User: The target is a lasso peptide biosynthesis PqqD family chaperone from Streptomyces.

Target sequence: MSLVLSPGILTTGTGTDMILLDERRGRYWCLNTTATLTLRALLGGATPERAVLILIQRYPEISAQRAEHDVTALLESLCTARLVTQT

Starting nanobody sequence: QVQLVESGGGLVQAEGSLRLSCLVSGDFLYIFPSGWYRQAPGKQREFVARISLLGVTTYADSVRGRFTISKDNSKKTLYLQMGSLQPEDTAVYYCRLDSSSGYWGQGTQVTVSS

This is the structural model for those sequences.
């Protein structure tokens, strides 16, 4: 399963943060450091399970339960806003 | 829209077995932790079992050792294998996706006769 940005969604930002811009609707979404790492992993082909592992490896202070919550909340938000699709 | 459809309930004798299925629309089973809850007549809905994204399973004490939660992402289906069933397991069983919104199925009746 692969995740890609929906048609018309642009990204901007460098370093640890990202902005998703929906050009057609004139909306934007700001992703903090952990959300940015998570989305980049998913767009690069990581599974949701792998994204959880990447988060806890990078941020050892985050529990597995918290990382799971953050990954699922991000995916829910992106999918409901139609910012991402699966191929 | 997220849809969850339970099946596999029915009437079964004590000490019998049933396997419940929950078909989940789209890839939502793959994305969210999921689980089973149940509600007996006149009681509040109670937790039964949960499976995390990492595959970690958790069970209510009343079903531990008798019930097994599993999922098959390719079939978009969450399962609950129920063994050694007792009359107190009689309830409507619901599947749930563990998201901020909390998506629920409509439930399937399990009745265990003595």
């Amino acid at each position: 399963m692969s995740l890609v940005l929906s048609p018309g969604i642009l990204t901007t930002g460098t370093g640890t943060d990202m902005i998703l811009l929906d050009e057609r609707r004139g909306r934007y979404w700001c992703l903090n450091t952990t959300a940015t790492l998570t989305l980049r992993a998913l767009l690069g082909g990581a599974t949701p399970e792998r994204a959880v592992l990447i988060l806890i490896q990078r941020y050892p202070e985050i529990s597995a339960q918290r990382a799971e919550h953050d990954v699922t909340a991000l995916l829910e938000s992106l999918c409901t806003a139609r910012l991402v699709t699966q191929t | 829209q997220v849809q969850l459809v339970e099946s596999g309930g029915g009437l079964v004798q004590a000490e019998g077995s049933l396997r419940l299925s929950c078909l989940v629309s789209g890839d939502f089973l793959y994305i969210f932790p999921s689980g089973w809850y149940r509600q007996a007549p006149g009681k509040q809905r109670e937790f039964v079992a949960r499976i995390s994204l990492l595959g970690v399973t958790t069970y209510a004490d009343s079903v531990r050792g008798r019930f097994t939660i599993s999922k098959d992402n390719s079939k978009k289906t969450l399962y609950l294998q129920m063994g050694s069933l007792q009359p107190e397991d009689t309830a409507v069983y619901y599947c749930r996706l563990d998201s901020s919104s909390g998506y629920w199925g409509q439930g399937t009746q399990v009745t265990v006769s003595s």

Expert: All structures and binding outcomes here are computational predictions, and none has been measured.

User: Numbering each chain sequentially, would the nanobody's Tyr30Ile/Leu53Asn mutant lose grip on the target?

Expert: Yes, its predicted grip loosens sharply, so the starting design remains the template. There, Tyr30 in CDR1 rests against target Met1, Thr47 and Pro48, while Leu53 in CDR2 touches target Glu68 and Thr72 and makes a backbone hydrogen bond to Glu68. The mutant has no reliable pose. Losing an aromatic ring or making a nonpolar contact polar could each be costly.

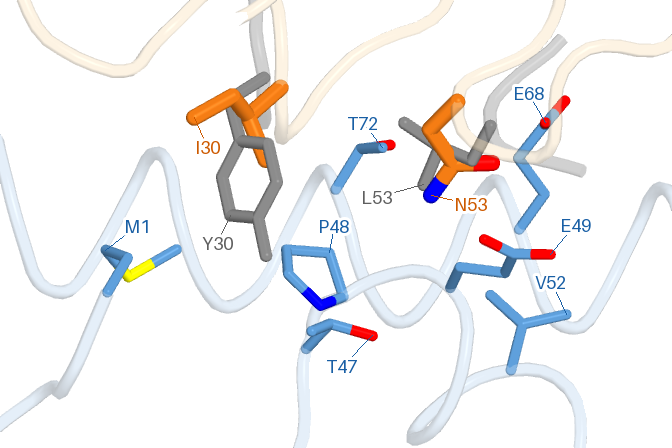
Tyr30Ile/Leu53Asn is overlaid on the earlier pose, with old side chains gray, new ones orange and target residues, including Met1, Pro48 and Glu68, blue. Dashes in these pictures mark polar contacts in a single prediction; the discussion ignores those that don't recur across predictions.

User: Briefly: Phe32His/Tyr103Met and binding?

Expert: The pair is predicted to impair it severely. In the template, Phe32 in CDR1 lies against target Thr72 and Glu76, while Tyr103 in CDR3 only grazes Glu76. The mutant cannot be placed with confidence. A more polar histidine may cover that helix poorly, though the edits aren't separated.

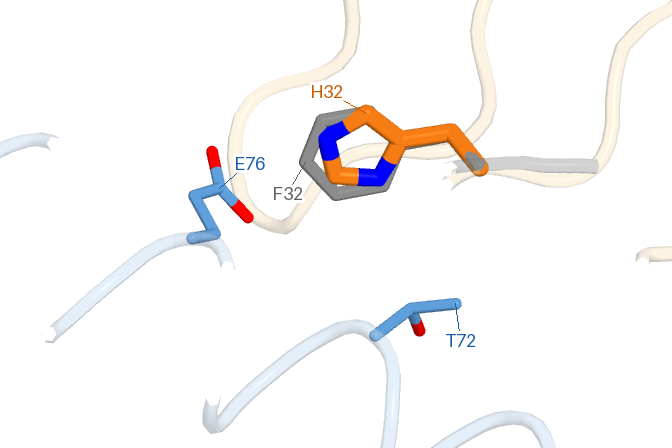
Phe32His is overlaid on the earlier pose beside target Thr72 and Glu76.

User: Say what Tyr30Glu/Asp98Ile does to the interaction with the target.

Expert: It greatly tightens the modelled interaction, and this mutant becomes the template. Glu30 keeps only the tyrosine's contact with target Pro48. Binder Ile31 gains target Met1, and binder Asp27 leaves target Gln86. Position 98 in CDR3 has no steady target contact before or after, so the contacts don't explain the gain.

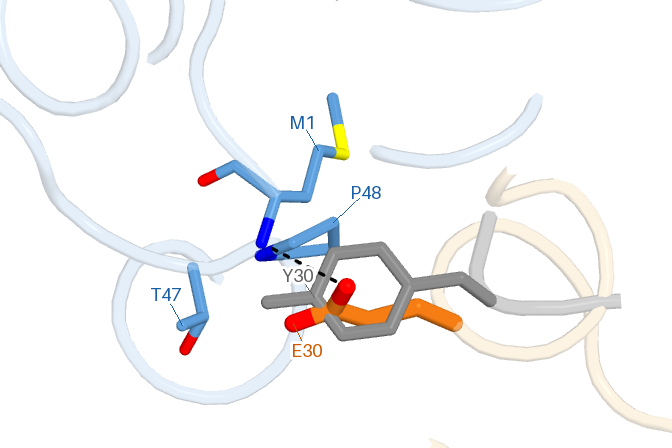
Tyr30Glu is shown with target Met1, Thr47 and Pro48.

User: If Asp27Met/Phe28Trp were made, would it lose grip?

Expert: No, its computed grip tightens greatly, and both CDR1 edits join the template. Phe28 only brushes target Gln86, whereas Trp28 hydrogen-bonds to it and spreads over target Met1, Leu3, Cys79 and Thr85. Position 27 shifts from target Met1 to Glu76. Binder Ile31 gains a backbone hydrogen bond to target Thr72, while binder Ser100 loses its bonds to Glu76. The larger ring plausibly helps by reaching both ends of the target chain, but methionine may contribute too.

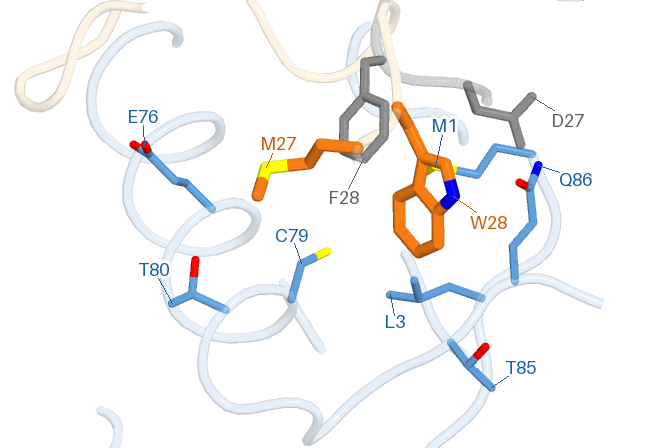
Asp27Met/Phe28Trp is shown with target Met1, Leu3, Glu76, Cys79 and Gln86.

User: Briefly: Pro33Asp and binding?

Expert: It badly impairs predicted binding. Pro33 in CDR1 sits against target Thr72, while aspartate puts a negative charge near target Glu68. Repulsion is the likely cost, perhaps along with the loss of proline's restraint on the loop.

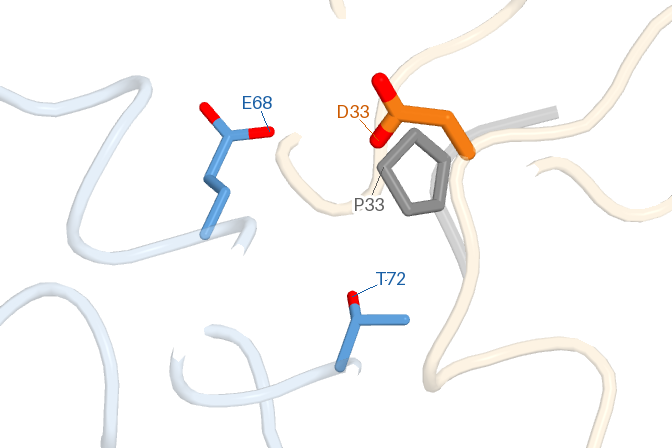
Pro33Asp is shown with target Glu68 and Thr72.

User: Say what Leu54Tyr/Ser101Gly does to the interaction.

Expert: Nothing notable; the predicted interaction holds, and the template stays. Leu54 in CDR2 touches the target's Val52 and Leu53, whereas tyrosine meets target Glu49, Val52, Ala64 and Glu68. In CDR3, glycine gives up Ser101's hydrogen bond to target Glu76. The edits could each be neutral or could offset each other.

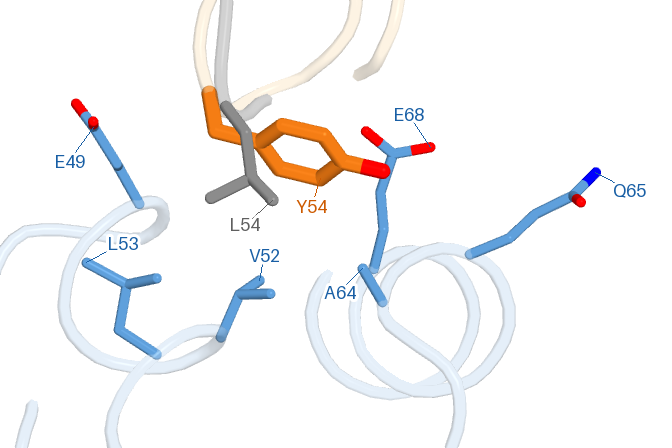
Leu54Tyr is shown with target Glu49, Val52, Leu53, Ala64 and Glu68.

User: Would the nanobody lose grip with Leu53Arg?

Expert: Yes, its grip is expected to loosen greatly. Binder Leu53 nestles against target Glu68 and Val71, with its backbone bond to Glu68, and arginine yields no dependable pose. Despite the nearby glutamate, a long, charged side chain seems a poor fit for this partly nonpolar spot.

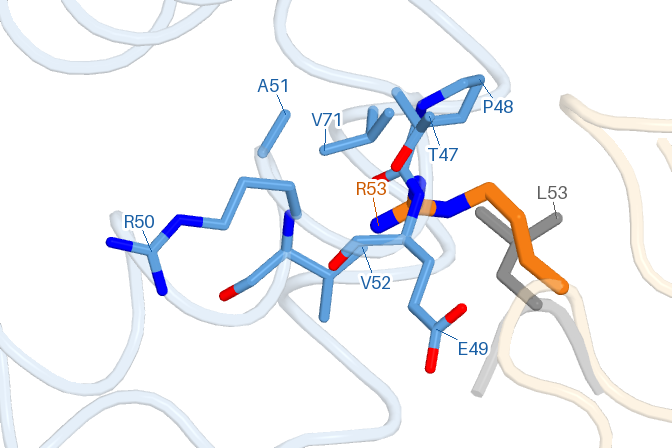
Leu53Arg is overlaid on the earlier pose near target Pro48, Glu49, Val52 and Val71.

User: Briefly: Trp28Gln and binding?

Expert: It improves predicted binding, and Gln28 enters the template. Glutamine gives up tryptophan's contacts with target Leu3, Cys79 and Thr85, but keeps Met1 and Gln86, now with a backbone hydrogen bond to Gln86. Binder Glu30 gains a hydrogen bond to the backbone of target Met1, and binder Ile31 settles against target Thr72. The smaller residue may let CDR1 seat better, even though it covers less of the target.

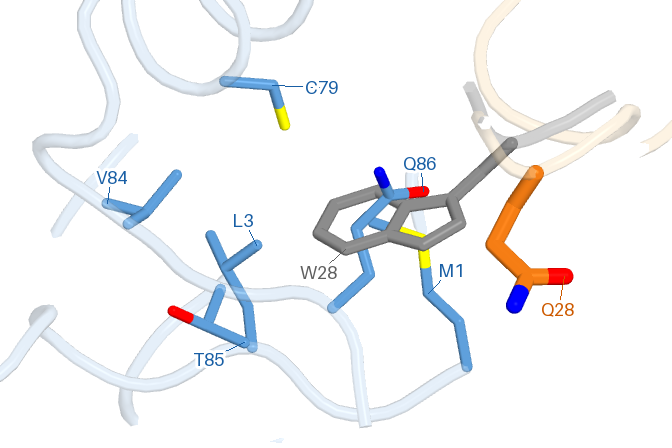
Trp28Gln is shown with target Met1, Leu3, Cys79, Thr85 and Gln86.

User: What does Leu53Asn/Leu54Tyr do to the interaction?

Expert: It loosens the modelled interaction drastically. Both template leucines touch target Glu68, and Leu54 also covers the target's Val52 and Leu53. No trustworthy pose emerges for the mutant. Asn53 is the likelier cause, since it appears in another heavy loss and Tyr54 is tolerated alongside Ser101Gly, but neither is tested alone.

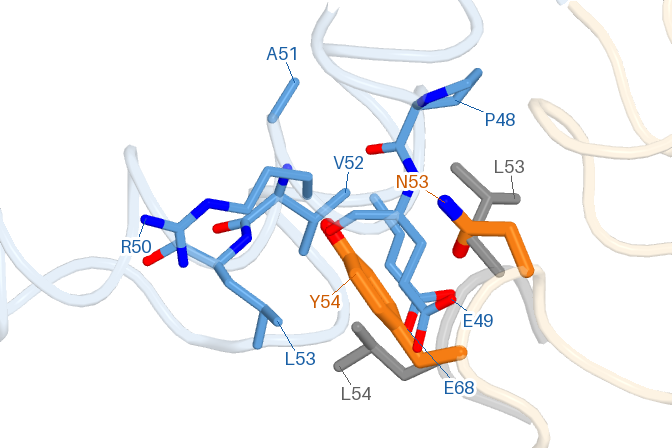
Leu53Asn/Leu54Tyr is overlaid on the earlier pose near target Glu49, Val52, Leu53 and Glu68.

User: If Glu30Tyr/Leu54Arg were made, would it lose grip?

Expert: Yes, its predicted grip loosens sharply. Restoring tyrosine removes the glutamate that bonds to the backbone of target Met1, while arginine puts a charge where leucine meets the target's nonpolar Val52 and Leu53. Either could hurt, and the mutant's placement is too uncertain to say which.

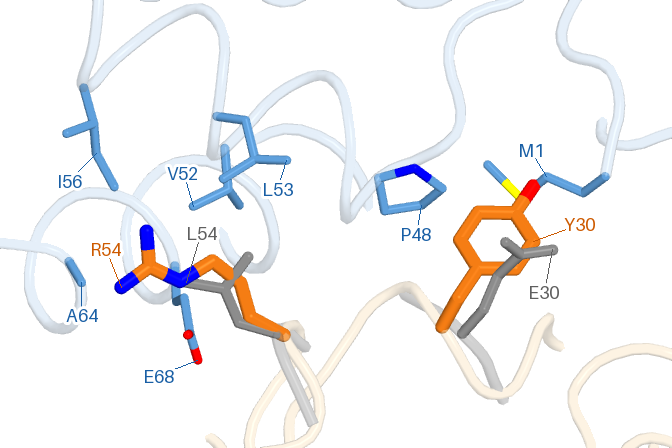
Glu30Tyr/Leu54Arg is overlaid on the earlier pose near target Met1, Pro48, Val52, Leu53 and Glu68.

User: Briefly: Gln28Asn/Ser52Lys and binding?

Expert: No real effect is predicted, so the template stays. Asn28 preserves glutamine's contacts with target Met1 and Gln86 and adds hydrogen bonding to Gln86. In CDR2, Ser52 hydrogen-bonds to target Glu68, which lysine hardly reaches despite its opposite charge. A gain at one site could be masking a loss at the other.

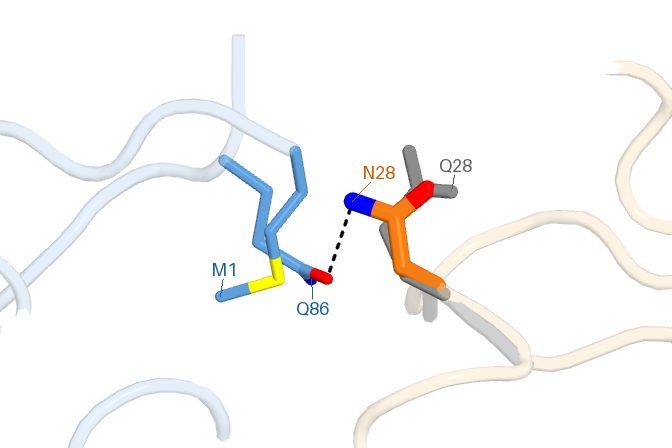
Gln28Asn is shown with target Met1 and Gln86.

User: Say what Leu53Tyr/Ser99Thr does to the interaction.

Expert: It greatly loosens the computed interaction. Tyr53 reaches target Pro48, Val52 and Val71 and hydrogen-bonds to Thr72, but lacks leucine's backbone bond to Glu68. In CDR3, Thr99 touches target Thr72 and Glu76 without serine's hydrogen bond to Glu76, although binder Ser100 and Ser101 gain bonds there. Binder Met27 leaves target Cys79, and binder Glu30 loses its bond to target Met1. The added contacts may come at CDR1's expense.

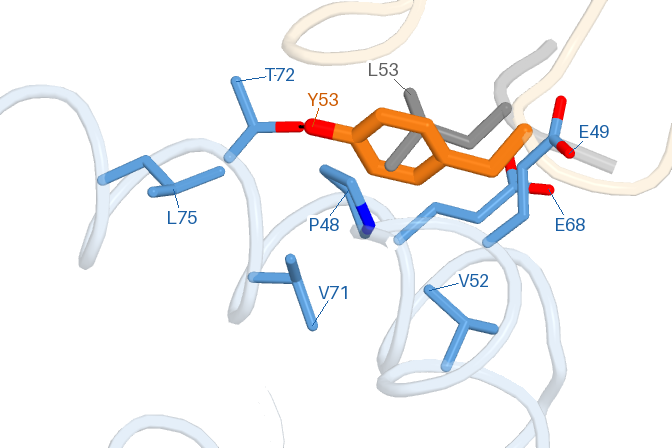
Leu53Tyr is shown with target Pro48, Val52, Glu68, Val71 and Thr72.

User: Would Leu53Phe alone cost the nanobody grip?

Expert: Yes, its predicted grip loosens greatly. Phenylalanine keeps the backbone bond to target Glu68 and adds contacts with Pro48, Val52 and Val71. Yet binder Met27 again leaves target Cys79, Glu30 loses its bond to target Met1, and Ile31 no longer rests on target Thr72. This single edit suggests that a ring at position 53 is enough to unsettle CDR1.

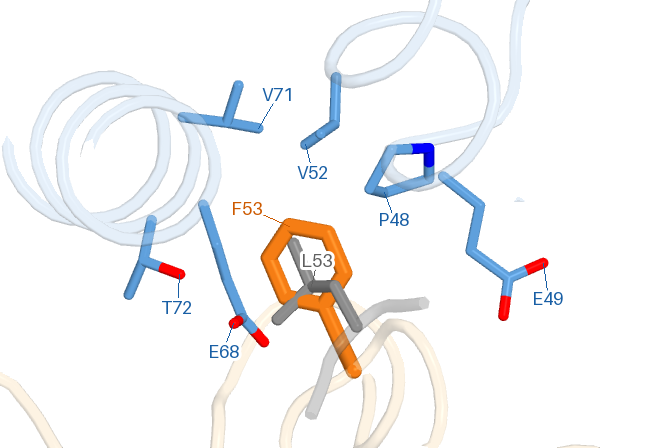
Leu53Phe is shown with target Pro48, Val52, Glu68 and Val71.

User: Briefly: Gly26Tyr/Ser99Asp and binding?

Expert: The pair severely impairs modelled binding. In the template, Gly26 in CDR1 only skims target Gln86, and Ser99 hydrogen-bonds to target Glu76. The mutant has no convincing pose. Aspartate could repel Glu76, though replacing a flexible glycine could also distort CDR1.

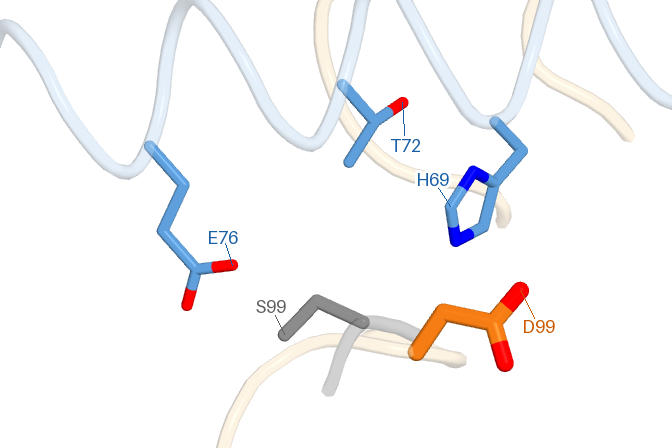
Ser99Asp is overlaid on the earlier pose near target His69, Thr72 and Glu76.

User: What does Leu54Phe do to the interaction?

Expert: It loosens the predicted interaction. The ring keeps leucine's contacts with the target's Val52 and Leu53 but trades Glu68 for Glu49, and binder Ser52 loses its hydrogen bond to target Glu68. Lost contact with Glu68 may matter more than ring size, since Tyr54 touches it in the neutral Leu54Tyr/Ser101Gly mutant.

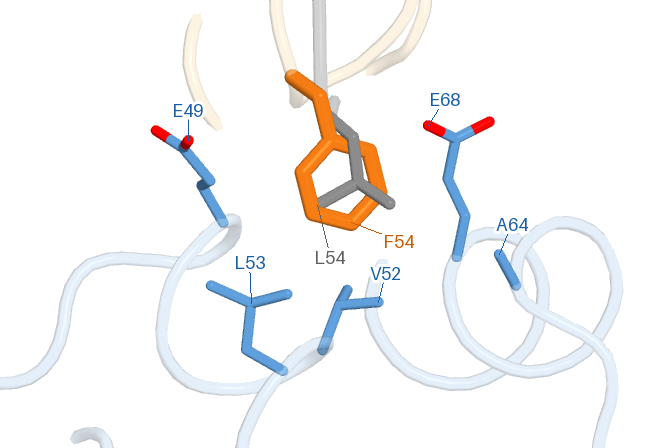
Leu54Phe is shown with target Glu49, Val52, Leu53 and Glu68.

User: If Glu30Thr/Leu53Tyr were made, would it lose grip?

Expert: Yes, a much looser grip is predicted. Thr30 loses glutamate's bond to target Met1 and scarcely meets Pro48. Tyr53 keeps the backbone bond to target Glu68 and spreads across Pro48, Val52, Val71 and Thr72, while binder Met27 and Ile31 let go of target Cys79 and Thr72, respectively. This resembles the other mutants with a ring at 53, though Thr30 may add to the loss.

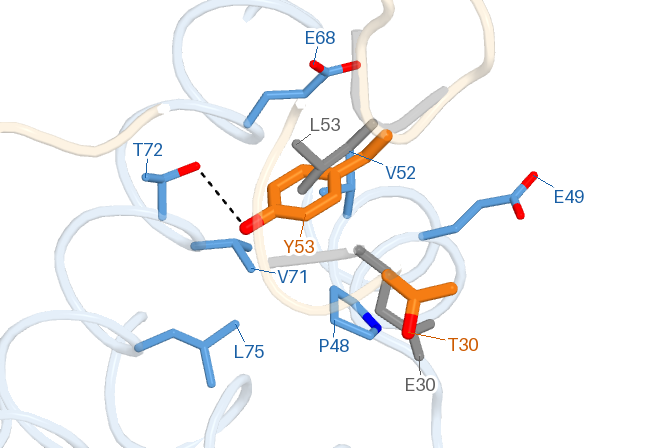
Glu30Thr/Leu53Tyr is shown with target Pro48, Val52, Glu68, Val71 and Thr72.

User: Briefly: Ile31Met and binding?

Expert: Essentially no effect is computed, and the template keeps isoleucine. Both residues at this CDR1 position touch target Met1 and Leu75 and make the backbone bond to Thr72. Methionine trades packing against Thr72 for target Cys79 and Gln86, apparently an even exchange.

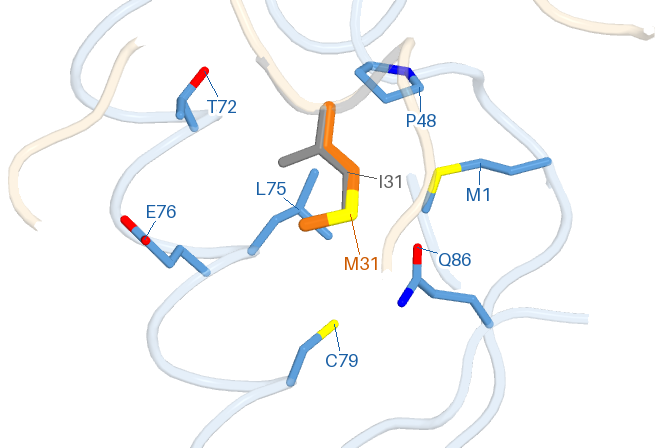
Ile31Met is shown with target Met1, Thr72, Leu75, Cys79 and Gln86.

User: Say what Met27Gln does to the interaction.

Expert: It loosens the predicted interaction greatly. Met27 lies against target Cys79, whereas glutamine turns to target Met1, and neighbouring binder Gln28 loses its hold on Met1 and Gln86, backbone bond included. New bonds from binder Ser100 to target Glu76 don't compensate. The nonpolar methionine probably helps position this end of CDR1.

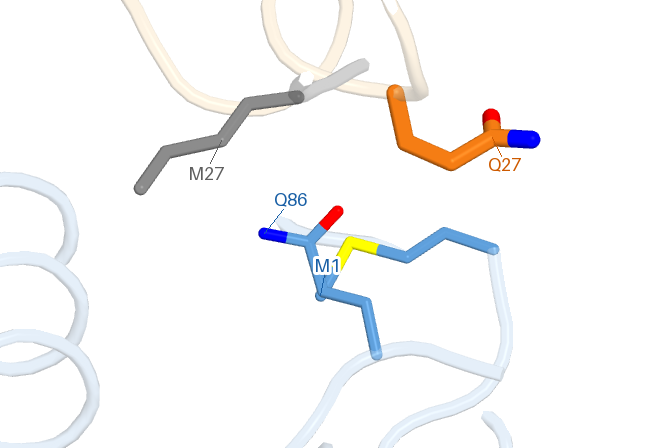
Met27Gln is shown near target Met1 and Gln86, with the old binder overlaid on the new pose.

User: Which design comes out best overall?

Expert: The template carrying Asp27Met/Phe28Gln/Tyr30Glu/Asp98Ile. It is predicted to bind far better than the start, and its interface is modelled with confidence.

Final sequence: QVQLVESGGGLVQAEGSLRLSCLVSGMQLEIFPSGWYRQAPGKQREFVARISLLGVTTYADSVRGRFTISKDNSKKTLYLQMGSLQPEDTAVYYCRLISSSGYWGQGTQVTVSS

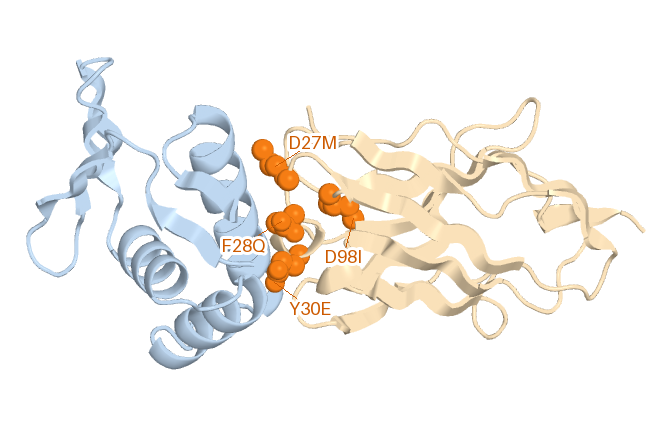
The final complex shows the target in pale blue and the binder in pale orange, with side chains that differ from the start as orange spheres.

User: What does this target want from a binder?

Expert: In CDR1, the predictions favor nonpolar Met27 against target Cys79, an amide at 28 beside target Met1 and Gln86, and Glu30 bonding to Met1's backbone, although Glu30's benefit is never separated from Ile98's. Position 31 accepts isoleucine or methionine against target Leu75, while Phe32 and Pro33 cover target Thr72.

In CDR2, they favor leucine at 53 against target Glu68, and leucine at 54 on the target's Val52 and Leu53, with tyrosine at 54 possibly tolerated. Hydroxyl side chains suit the target's glutamates: binder Ser52 bonds to Glu68, and CDR3's Ser99, Ser101 and Tyr103 bond to Glu76.

They disfavor rings or arginine at binder position 53, phenylalanine at 54, glutamine at 27 and aspartate at 33. Paired edits also cast doubt on His32, Asn53, Arg54 and Asp99. Overall, the predictions favor side chains that let CDR1 and CDR2 seat together over bulkier ones that simply touch more of the target.